# Redesigning a minibinder against a Roseobacteraceae STAS-like protein

The target is a STAS-like domain-containing protein from Roseobacteraceae.

Target sequence: MTDNEKEGALFLNIAEEYSAFPAGRYDEDGPNNGTKFRKELLLPRLLEAIDSGRKLVVSLDGLKSCGSSFLSSAFAGLITDEKISKSKVSRNLEIRNTQPQHERYKIAIIRHISAAGQ

Starting design, a minibinder of 64 residues: SLNLSEEEYEAIFDDLLSMLEQIADAKGLPDIMKKLEEAQERNKIKNEESPLELVRIREEIKRR

In silico complex, binder last:
């Protein structure tokens, strides 16, 4: 049993699986906020990738907009709130975009992770 | 000068834009969604009027 499903990357598309315009940090900010996204989708799938020595690929394709507070609470929160080390995040998380208009969100995510405490 | 950096400006704009899009979508206001998309396009040229445009759209949403 050597199929790619056991050794291949895991995937998560924010626009398709959550929202095309995610915004805010907490439920008080709105339904498609970053803490909810982190706890319900991002963290469980990242932990699966870590536990199996795989990557989680998070795609930005399809986003119409994306709040900075959403990105901070979702991704920096992996370190500040969930206590995952930056090295585990770096080894197991990949941010992917195919369109140039989403590149600035990838750069922001990388910066949020880099600036997170620890 | 102590003006906002480009990064701070973009973060504030993105936060307000995406929040307003969630509200406009929830209220079923496609004319407002179009205005927000147009504001996003104008922001790409770093027009200082773009944040004021979002504030005006927010006030319009409040009236509806």
């Amino acid at each position: 049993m050597t199929d790619n499903e056991k050794e291949g990357a895991l995937f998560l598309n924010i626009a398709e699986e959550y929202s095309a315009f995610p915004a805010g940090r907490y439920d008080e900010d709105g339904p498609n906020n970053g803490t909810k996204f982190r706890k319900e989708l991002l963290l469980p799938r990242l932990l699966e990738a870590i536990d199996s020595g795989r990557k989680l690929v998070v795609s930005l394709d399809g986003l119409k907009s994306c709040g900075s507070s959403f990105l901070s609470s979702a991704f920096a929160g992996l370190i500040t709130d969930e206590k995952i080390s930056k090295s585990k995040v770096s080894r197991n998380l990949e941010i992917r975009n195919t369109q140039p208009q989403h590149e600035r969100y990838k750069i922001a995510i990388i910066r949020h992770i880099s600036a997170a405490g620890q | 000068s102590l003006n906002l950096s480009e990064e701070e400006y973009e973060a504030i704009f993105d936060d307000l834009l995406s929040m307003l899009e969630q509200i406009a979508d929830a209220k079923g206001l496609p004319d407002i969604m179009k205005k927000l998309e147009e504001a996003q396009e104008r922001n790409k040229i770093k027009n200082e009027e773009s944040p004021l445009e979002l504030v005006r759209i927010r006030e319009e949403i409040k009236r509806r």

Helix 1 of the binder carries most of the interface. Its Glu7, Glu10 and Asp14 form salt bridges with target Arg111 and Arg104. Further along, Asp15 hydrogen-bonds to target Ser68 and Ser69, and Ser18 to the backbone of target Pro22 and Gly67. Binder Glu21, Gln22 and Asp25 gather around target Phe21. From helix 2, Met33 joins them, while Gln40 bonds to the backbone of target Lys64.

All structures and binding outcomes here are predictions, with no affinity measurements behind them. Each candidate makes changes to the best binder so far, the incumbent, and is compared with it.

## 1. Ala11Asp + Lys46Phe

Ala11, in helix 1, only grazes target Ser68, and loop residue Lys46 has no stable contact. The candidate is predicted to bind better and becomes the incumbent.

Asp11 hydrogen-bonds to target Ser68 and forms a salt bridge with target Arg111, while Phe46 makes no lasting contact and Met33 leaves target Phe21. A carboxylate placed between a hydroxyl and a positive charge plausibly explains the gain, though neither change is tested alone.

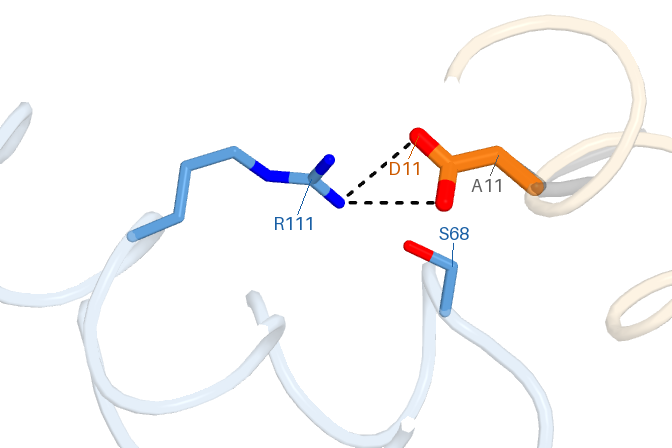
Ala11Asp beside target Ser68 and Arg111, with the old side chain gray, the new one orange and target residues blue. Dashes in these pictures mark polar contacts in a single prediction; the text counts only contacts that most of the models share.

## 2. Glu7Gln + Asp15Leu

Glu7 pairs with target Arg111, and Asp15 bonds to the backbone of target Ser68 and Ser69 and to the Ser69 side chain. Predicted binding is far weaker.

The binder docks differently, with Gln7 against target Arg25 and Leu15 against target Asp29. Neutralizing both acids probably removes anchors that set the pose, and a leucine side chain cannot accept hydrogen bonds.

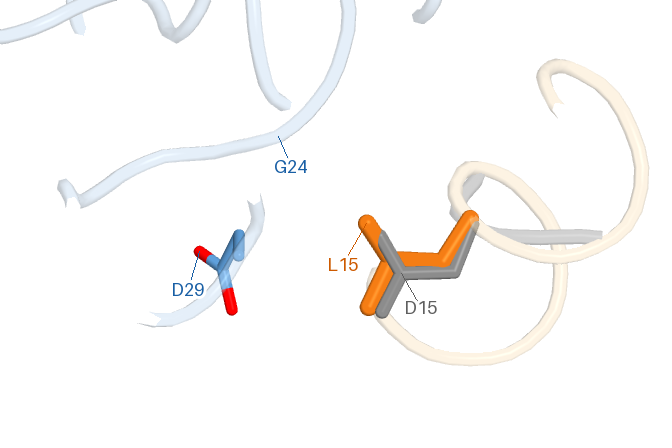
Asp15Leu with target Gly24 and Asp29, the old binder overlaid on the new pose.

## 3. Glu7Arg + Asp15His

The same acids change, giving up the bridge to target Arg111 and the carboxylate at the target's serine pair. This candidate scores far below the incumbent.

No reliable pose emerges. Arg7 would face a like charge, and a bulky, mostly neutral histidine is probably a poor substitute for aspartate beside backbone NH groups.

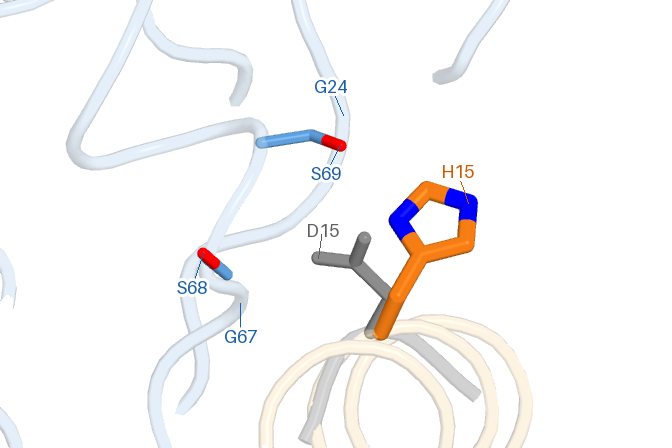
Asp15His overlaid on the earlier pose, near target Gly67, Ser68 and Ser69.

## 4. Glu10Trp + Gln22Tyr

Glu10 now only brushes target Arg104. Gln22 bonds to the backbone of target Phe21 and rests against that residue and target Ala23. The calculation disfavors the pair.

Trp10 lies against target Arg104 and Tyr22 turns to target Pro31, while Ser18 loses its bond to target Pro22. The new aromatic packing apparently does not repay the lost backbone hydrogen bonds.

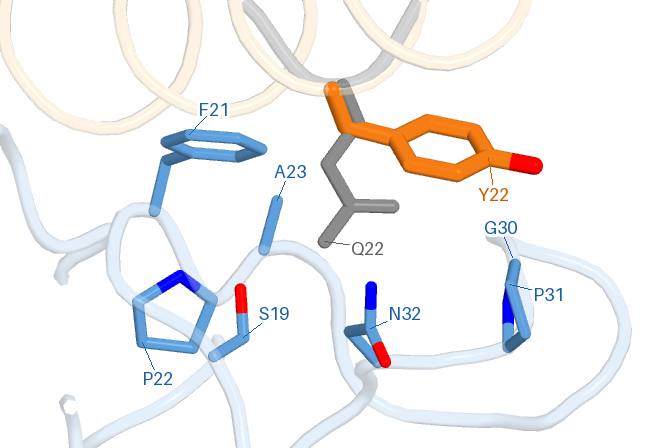
Gln22Tyr among target Phe21, Pro22, Ala23 and Pro31.

## 5. Leu4Phe + Glu21Phe

Leu4 sits in a loop with no regular contact, whereas Glu21 touches target Phe21 and hydrogen-bonds to target Ser65. Predicted binding is essentially unchanged, and the incumbent stays.

Phe4 also makes no steady contact. The binder's new Phe21 lies against target Phe21, Lys64 and Ser65. Ser18 exchanges its contacts with target Ala23 and Gly67 for bonds to target Phe21 and Ser65, so gains and losses may cancel.

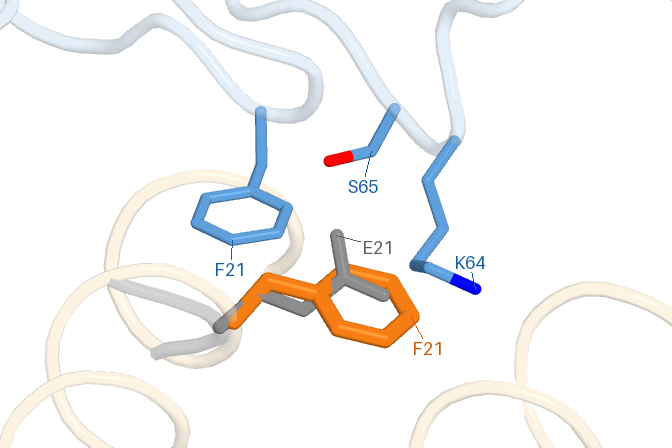
Glu21Phe with target Phe21, Lys64 and Ser65.

## 6. Asp14Glu + Gln22Leu + Gln40Ala

Asp14 bridges to target Arg104, while Gln22 and Gln40 bond to the backbone of target Phe21 and Lys64, respectively. The combination is computed to be strongly unfavorable.

Glu14 keeps the bridge and Leu22 still touches target Phe21, but Ala40 only skims target Arg104. The pose shifts, breaking the bridge from Glu7 to target Arg111. Losing both glutamine amides may loosen the binder, and the longer acid may help displace it.

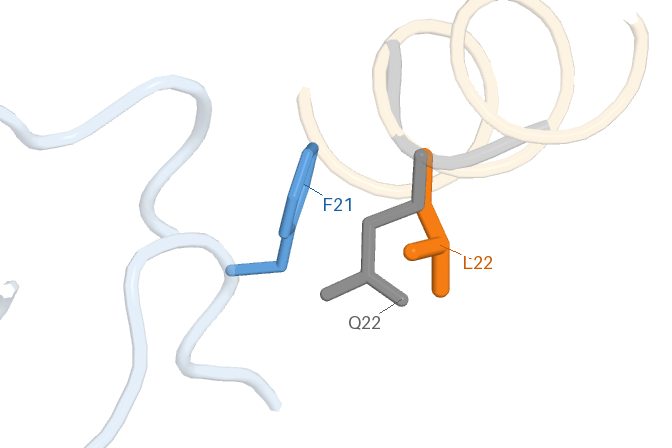
Gln22Leu beside target Phe21, the old binder overlaid on the new pose.

## 7. Asp14Arg + Asp25Leu

Asp14 is a partner of target Arg104, and Asp25 leans on target Phe21. The candidate is predicted to bind much worse.

The model finds no dependable placement. Reversing the charge opposite an arginine is the likelier cause, although the leucine's share is unknown.

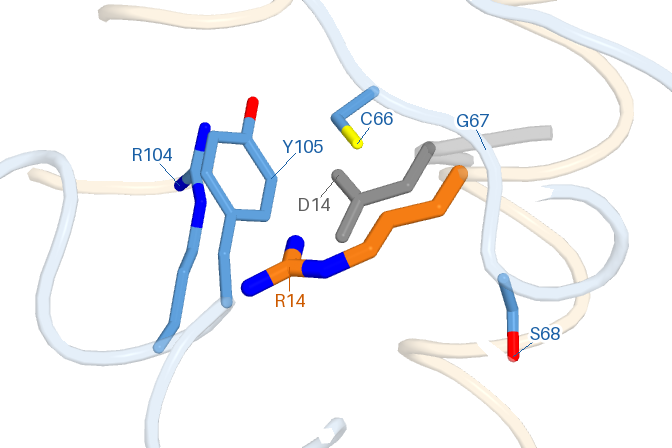
Asp14Arg near target Ser68, Arg104 and Tyr105.

## 8. Asp15Ile + Leu17Arg + Glu21Arg

Asp15 holds target Ser68 and Ser69, while Leu17 and Glu21 both meet target Ser65. The result scores far below the incumbent.

The pose is again uncertain. Isoleucine cannot make the aspartate's hydrogen bonds, and the added arginines bring positive charge toward a surface already bearing target Lys64 and Arg104. Either could be responsible.

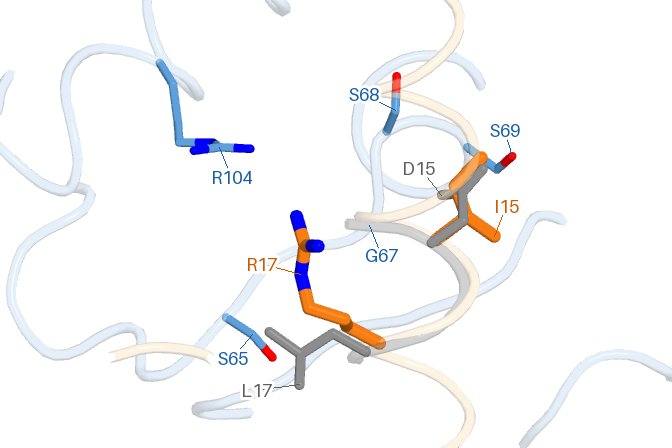
Asp15Ile and Leu17Arg overlaid on the earlier pose, near target Ser65, Ser68, Ser69 and Arg104.

## 9. Glu7Lys + Glu10Met

Glu7 bridges to target Arg111, and Glu10 lightly touches target Arg104. Predicted binding is weaker.

Lys7 has no stable partner, Met10 remains marginal, and Asp11 loses its own bridge to target Arg111. This arginine-rich patch seems to prefer an acidic face on helix 1.

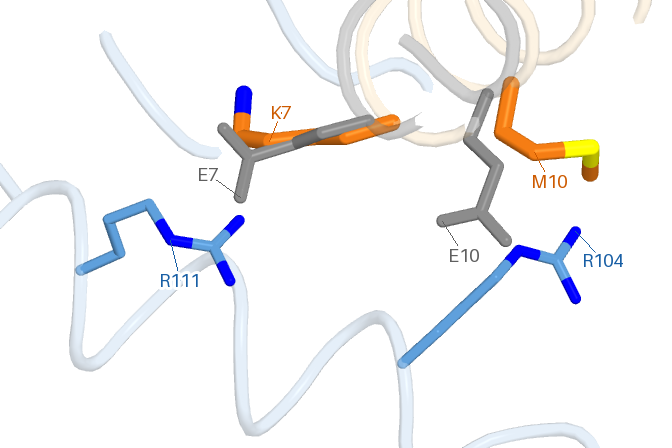
Glu7Lys and Glu10Met opposite target Arg104 and Arg111.

## 10. Asp14Thr + Gln40Arg

Asp14 pairs with target Arg104, and Gln40 bonds to the backbone of target Lys64. The calculation strongly disfavors this candidate.

No convincing complex is predicted. Threonine removes the charge that meets target Arg104, and Arg40 may add repulsion in the same basic neighborhood.

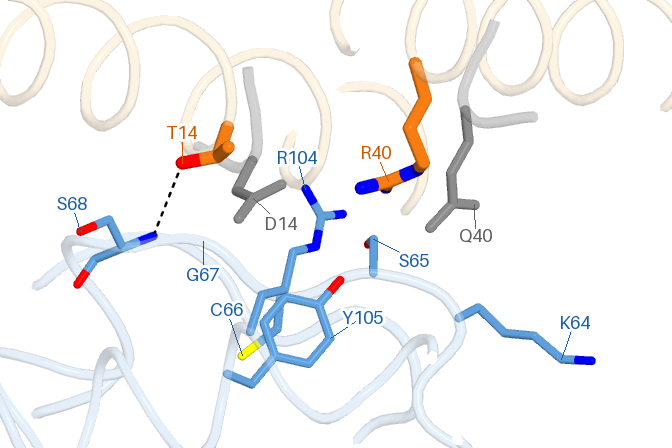
Asp14Thr and Gln40Arg near target Lys64, Ser65 and Arg104.

## 11. Asp15Glu + Asn43Gly

Asp15 nestles against target Gly67, Ser68 and Ser69, while loop residue Asn43 hardly reaches target Arg104. The candidate is predicted to bind far worse.

Glu15 keeps the serine hydrogen bonds, and binder Glu37 and Glu49 gain bridges to target Lys64 and Arg104. However, Asp11 loses its bond to target Ser68, and Ser18 lets go of target Pro22 and Ala23. The extra methylene may push the helix out of its close fit, and the contact-free Gly43 may loosen the loop.

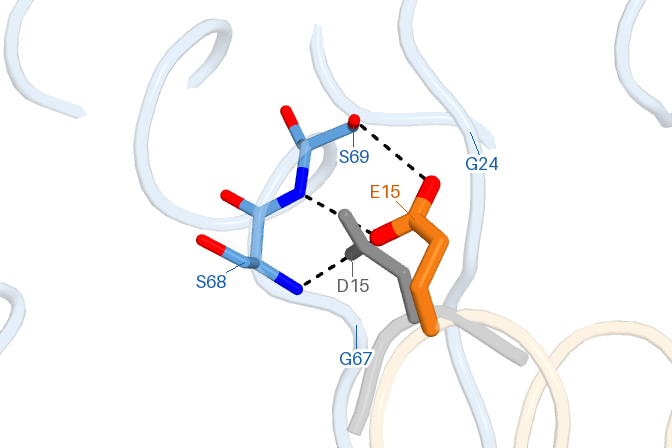
Asp15Glu with target Gly67, Ser68 and Ser69.

## 12. Ser18Ala + Asn43Val

Ser18 bonds to the backbone of target Pro22 and Gly67 and touches target Ala23 and Cys66. Asn43 just grazes target Arg104. Predicted binding is much weaker.

No pose can be trusted. Alanine lacks the serine hydroxyl, but without a structure the loss cannot be assigned to either change.

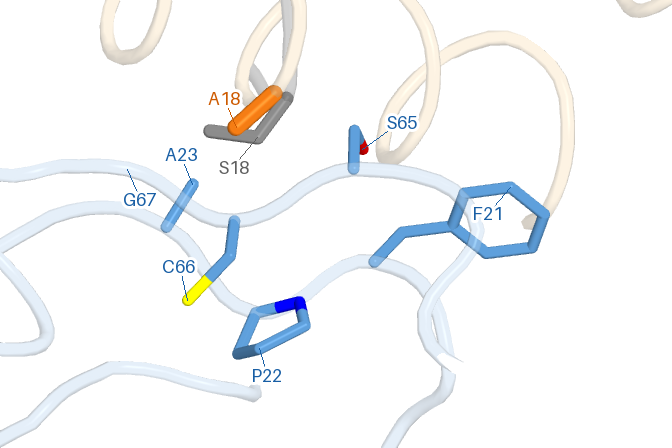
Ser18Ala among target Pro22, Ala23, Cys66 and Gly67.

## 13. Gln40Asn + Glu41Asp

Both helix 2 side chains become shorter. Gln40 bonds to the backbone of target Lys64, and Glu41 has no consistent partner. The calculation favors the pair, which is carried forward.

Asn40 keeps that bond and adds one to target Arg104, while Asp41 stays free. Met33 returns to target Phe21 and Phe46 settles against target Arg104, though Asp15 leaves target Gly67. The shorter amide may let helix 2 and the following loop sit more snugly.

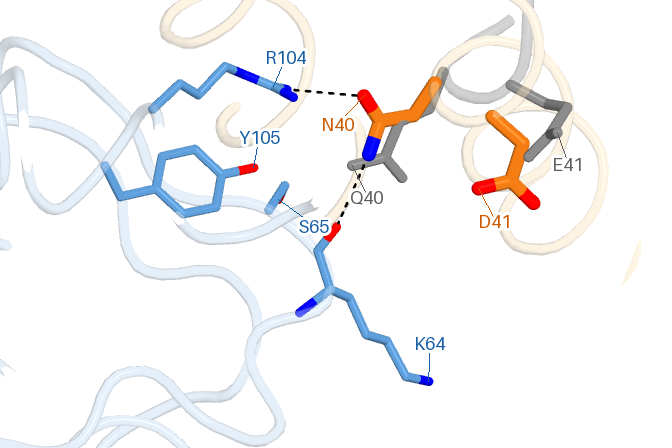
Gln40Asn and Glu41Asp near target Lys64 and Arg104.

## 14. Glu21Phe + Ala26Arg + Asn43Val

Glu21 contacts target Phe21 and Ser65, while Ala26 and Asn43 have no steady contacts here. The candidate scores above the incumbent and replaces it.

Binder Phe21 covers target Phe21, Lys64 and Ser65, and Ser18 trades its bond to target Gly67 for bonds to target Phe21 and Ser65. Neither Arg26 nor Val43 engages the target. Similar packing brought no advantage in candidate 5, so the contacts alone do not explain the gain.

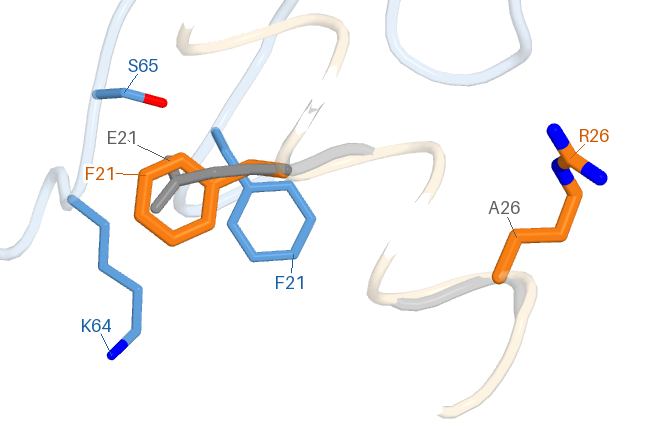
Glu21Phe and Ala26Arg, with target Phe21, Lys64 and Ser65.

## 15. Glu7Asp + Met19Arg + Glu37Lys

Glu7 bridges to target Arg111 and Glu37 now to target Lys64. Met19 skims target Ala23, Gly24 and Asp29. The candidate scores about level with the incumbent, which stays.

Asp7 preserves its bridge, Arg19 remains peripheral, and Lys37 disengages. Glu10 loses a bridge to target Arg104, and Asn40 its bond to target Lys64. Position 7 apparently accepts either acid, and the Glu37 bridge looks dispensable.

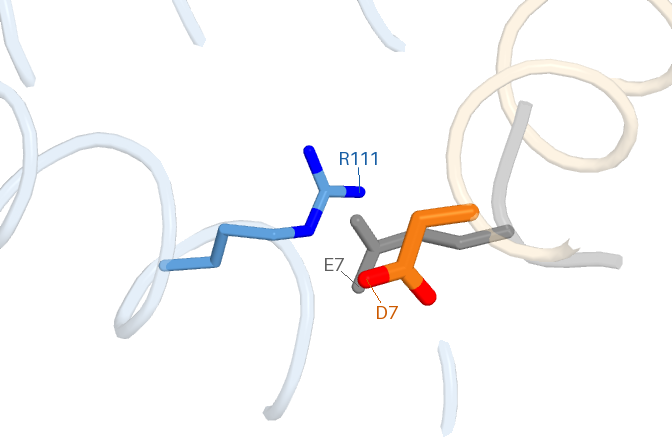
Glu7Asp beside target Arg111.

## 16. Glu7Tyr + Gln22Phe

Aromatic rings replace Glu7, which pairs with target Arg111, and Gln22, which bonds to the backbone of target Phe21. The changes are computed to be highly unfavorable.

Tyr7 touches target Arg111 without a salt bridge, and Phe22 turns to target Pro31. Ser18 loses its hydrogen bonds, despite new contacts from Asn40 to target Tyr105 and Val43 to target Arg104. As in candidate 4, a ring at position 22 seems to disturb the neighboring polar network.

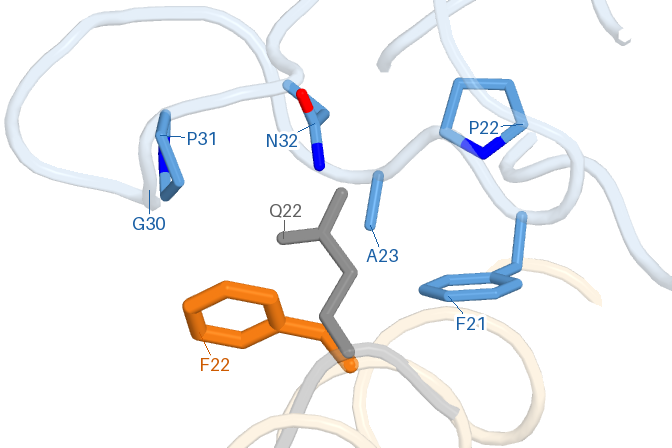
Gln22Phe near target Phe21, Pro22 and Pro31.

## 17. Asp11Lys + Ser18Ala

Asp11 engages target Ser68 and Arg111, and Ser18 bonds to target Phe21, Pro22 and Ser65. Predicted binding is about the same, so the incumbent is kept.

Lys11 merely rests on target Ser68 and Ala18 on target Ala23, while Glu10 loses its bridge to target Arg104. The contacts do not explain this tolerance. Given candidate 12, the cost of Ser18Ala may depend on the rest of the binder.

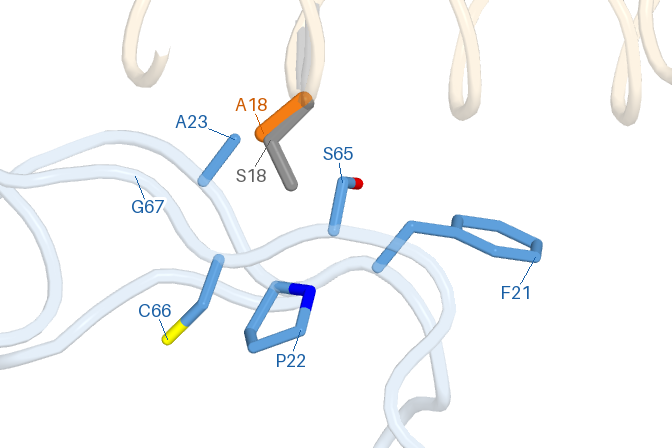
Ser18Ala with target Phe21, Pro22, Ala23 and Ser65.

## 18. Glu7Pro + Asp14Glu + Ser18Gly

Glu7 and Asp14 bridge to target Arg111 and Arg104, and Ser18 sits among the target's loops. The candidate is predicted to bind worse, and is not kept.

Pro7 loses contact and Gly18 retains only glancing ones. Glu14 keeps its bridge and touches target Gly67, but Glu10 leaves target Arg104. Proline and glycine may also destabilize helix 1.

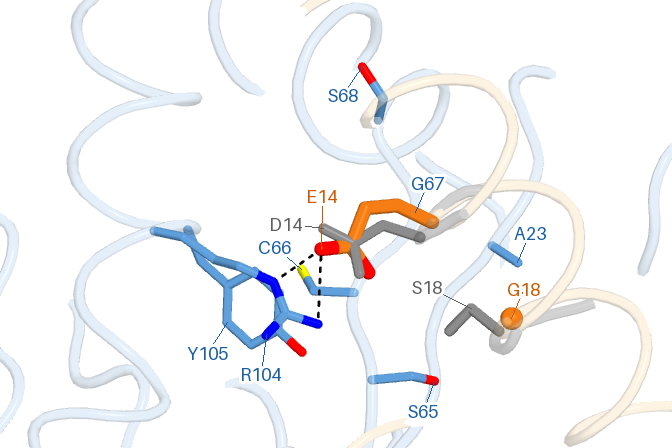
Ser18Gly and Asp14Glu near target Ala23, Ser65, Gly67 and Arg104.

## The final design

Candidate 14 is the best overall, with a confidently modelled interface and predicted binding far stronger than the start's. It carries Ala11Asp, Glu21Phe, Ala26Arg, Gln40Asn, Glu41Asp, Asn43Val and Lys46Phe.

Final sequence: SLNLSEEEYEDIFDDLLSMLFQIADRKGLPDIMKKLEEANDRVKIFNEESPLELVRIREEIKRR

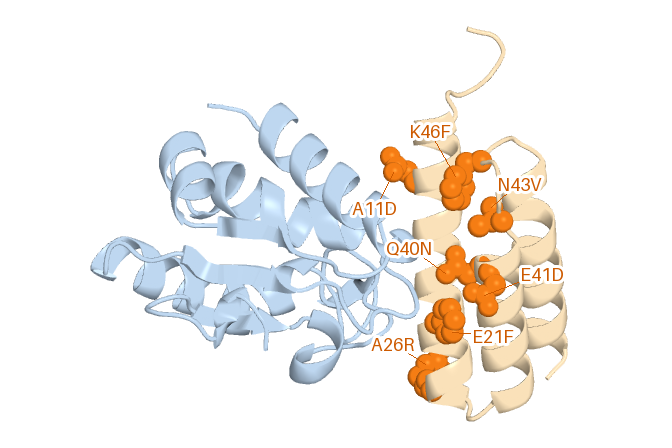
The final complex, target pale blue and binder pale orange, with side chains that differ from the start as orange spheres.

## What this target wants

The predictions favor an acidic helix face: Glu or Asp at binder position 7 for target Arg111, Asp14 for target Arg104, and Asp15 for target Ser68 and Ser69. Every candidate replacing Asp14 or Asp15 scores lower, even with glutamate, suggesting that length matters as well as charge. Glu10 and Asp11 add bridges that appear less essential.

Around the target's loops, the calculations favor a small residue at binder position 18, with serine supplying hydrogen bonds, and the amides Gln22 and Asn40. Binder Phe21 and Met33 pack against target Phe21, and binder Phe46 against target Arg104, though their separate value is unproven.

The predictions argue against neutral or basic residues at binder positions 7, 14 and 15, and against aromatic or aliphatic replacements for Gln22. Because all changes were tested in combination, these recurring patterns deserve more weight than any single result.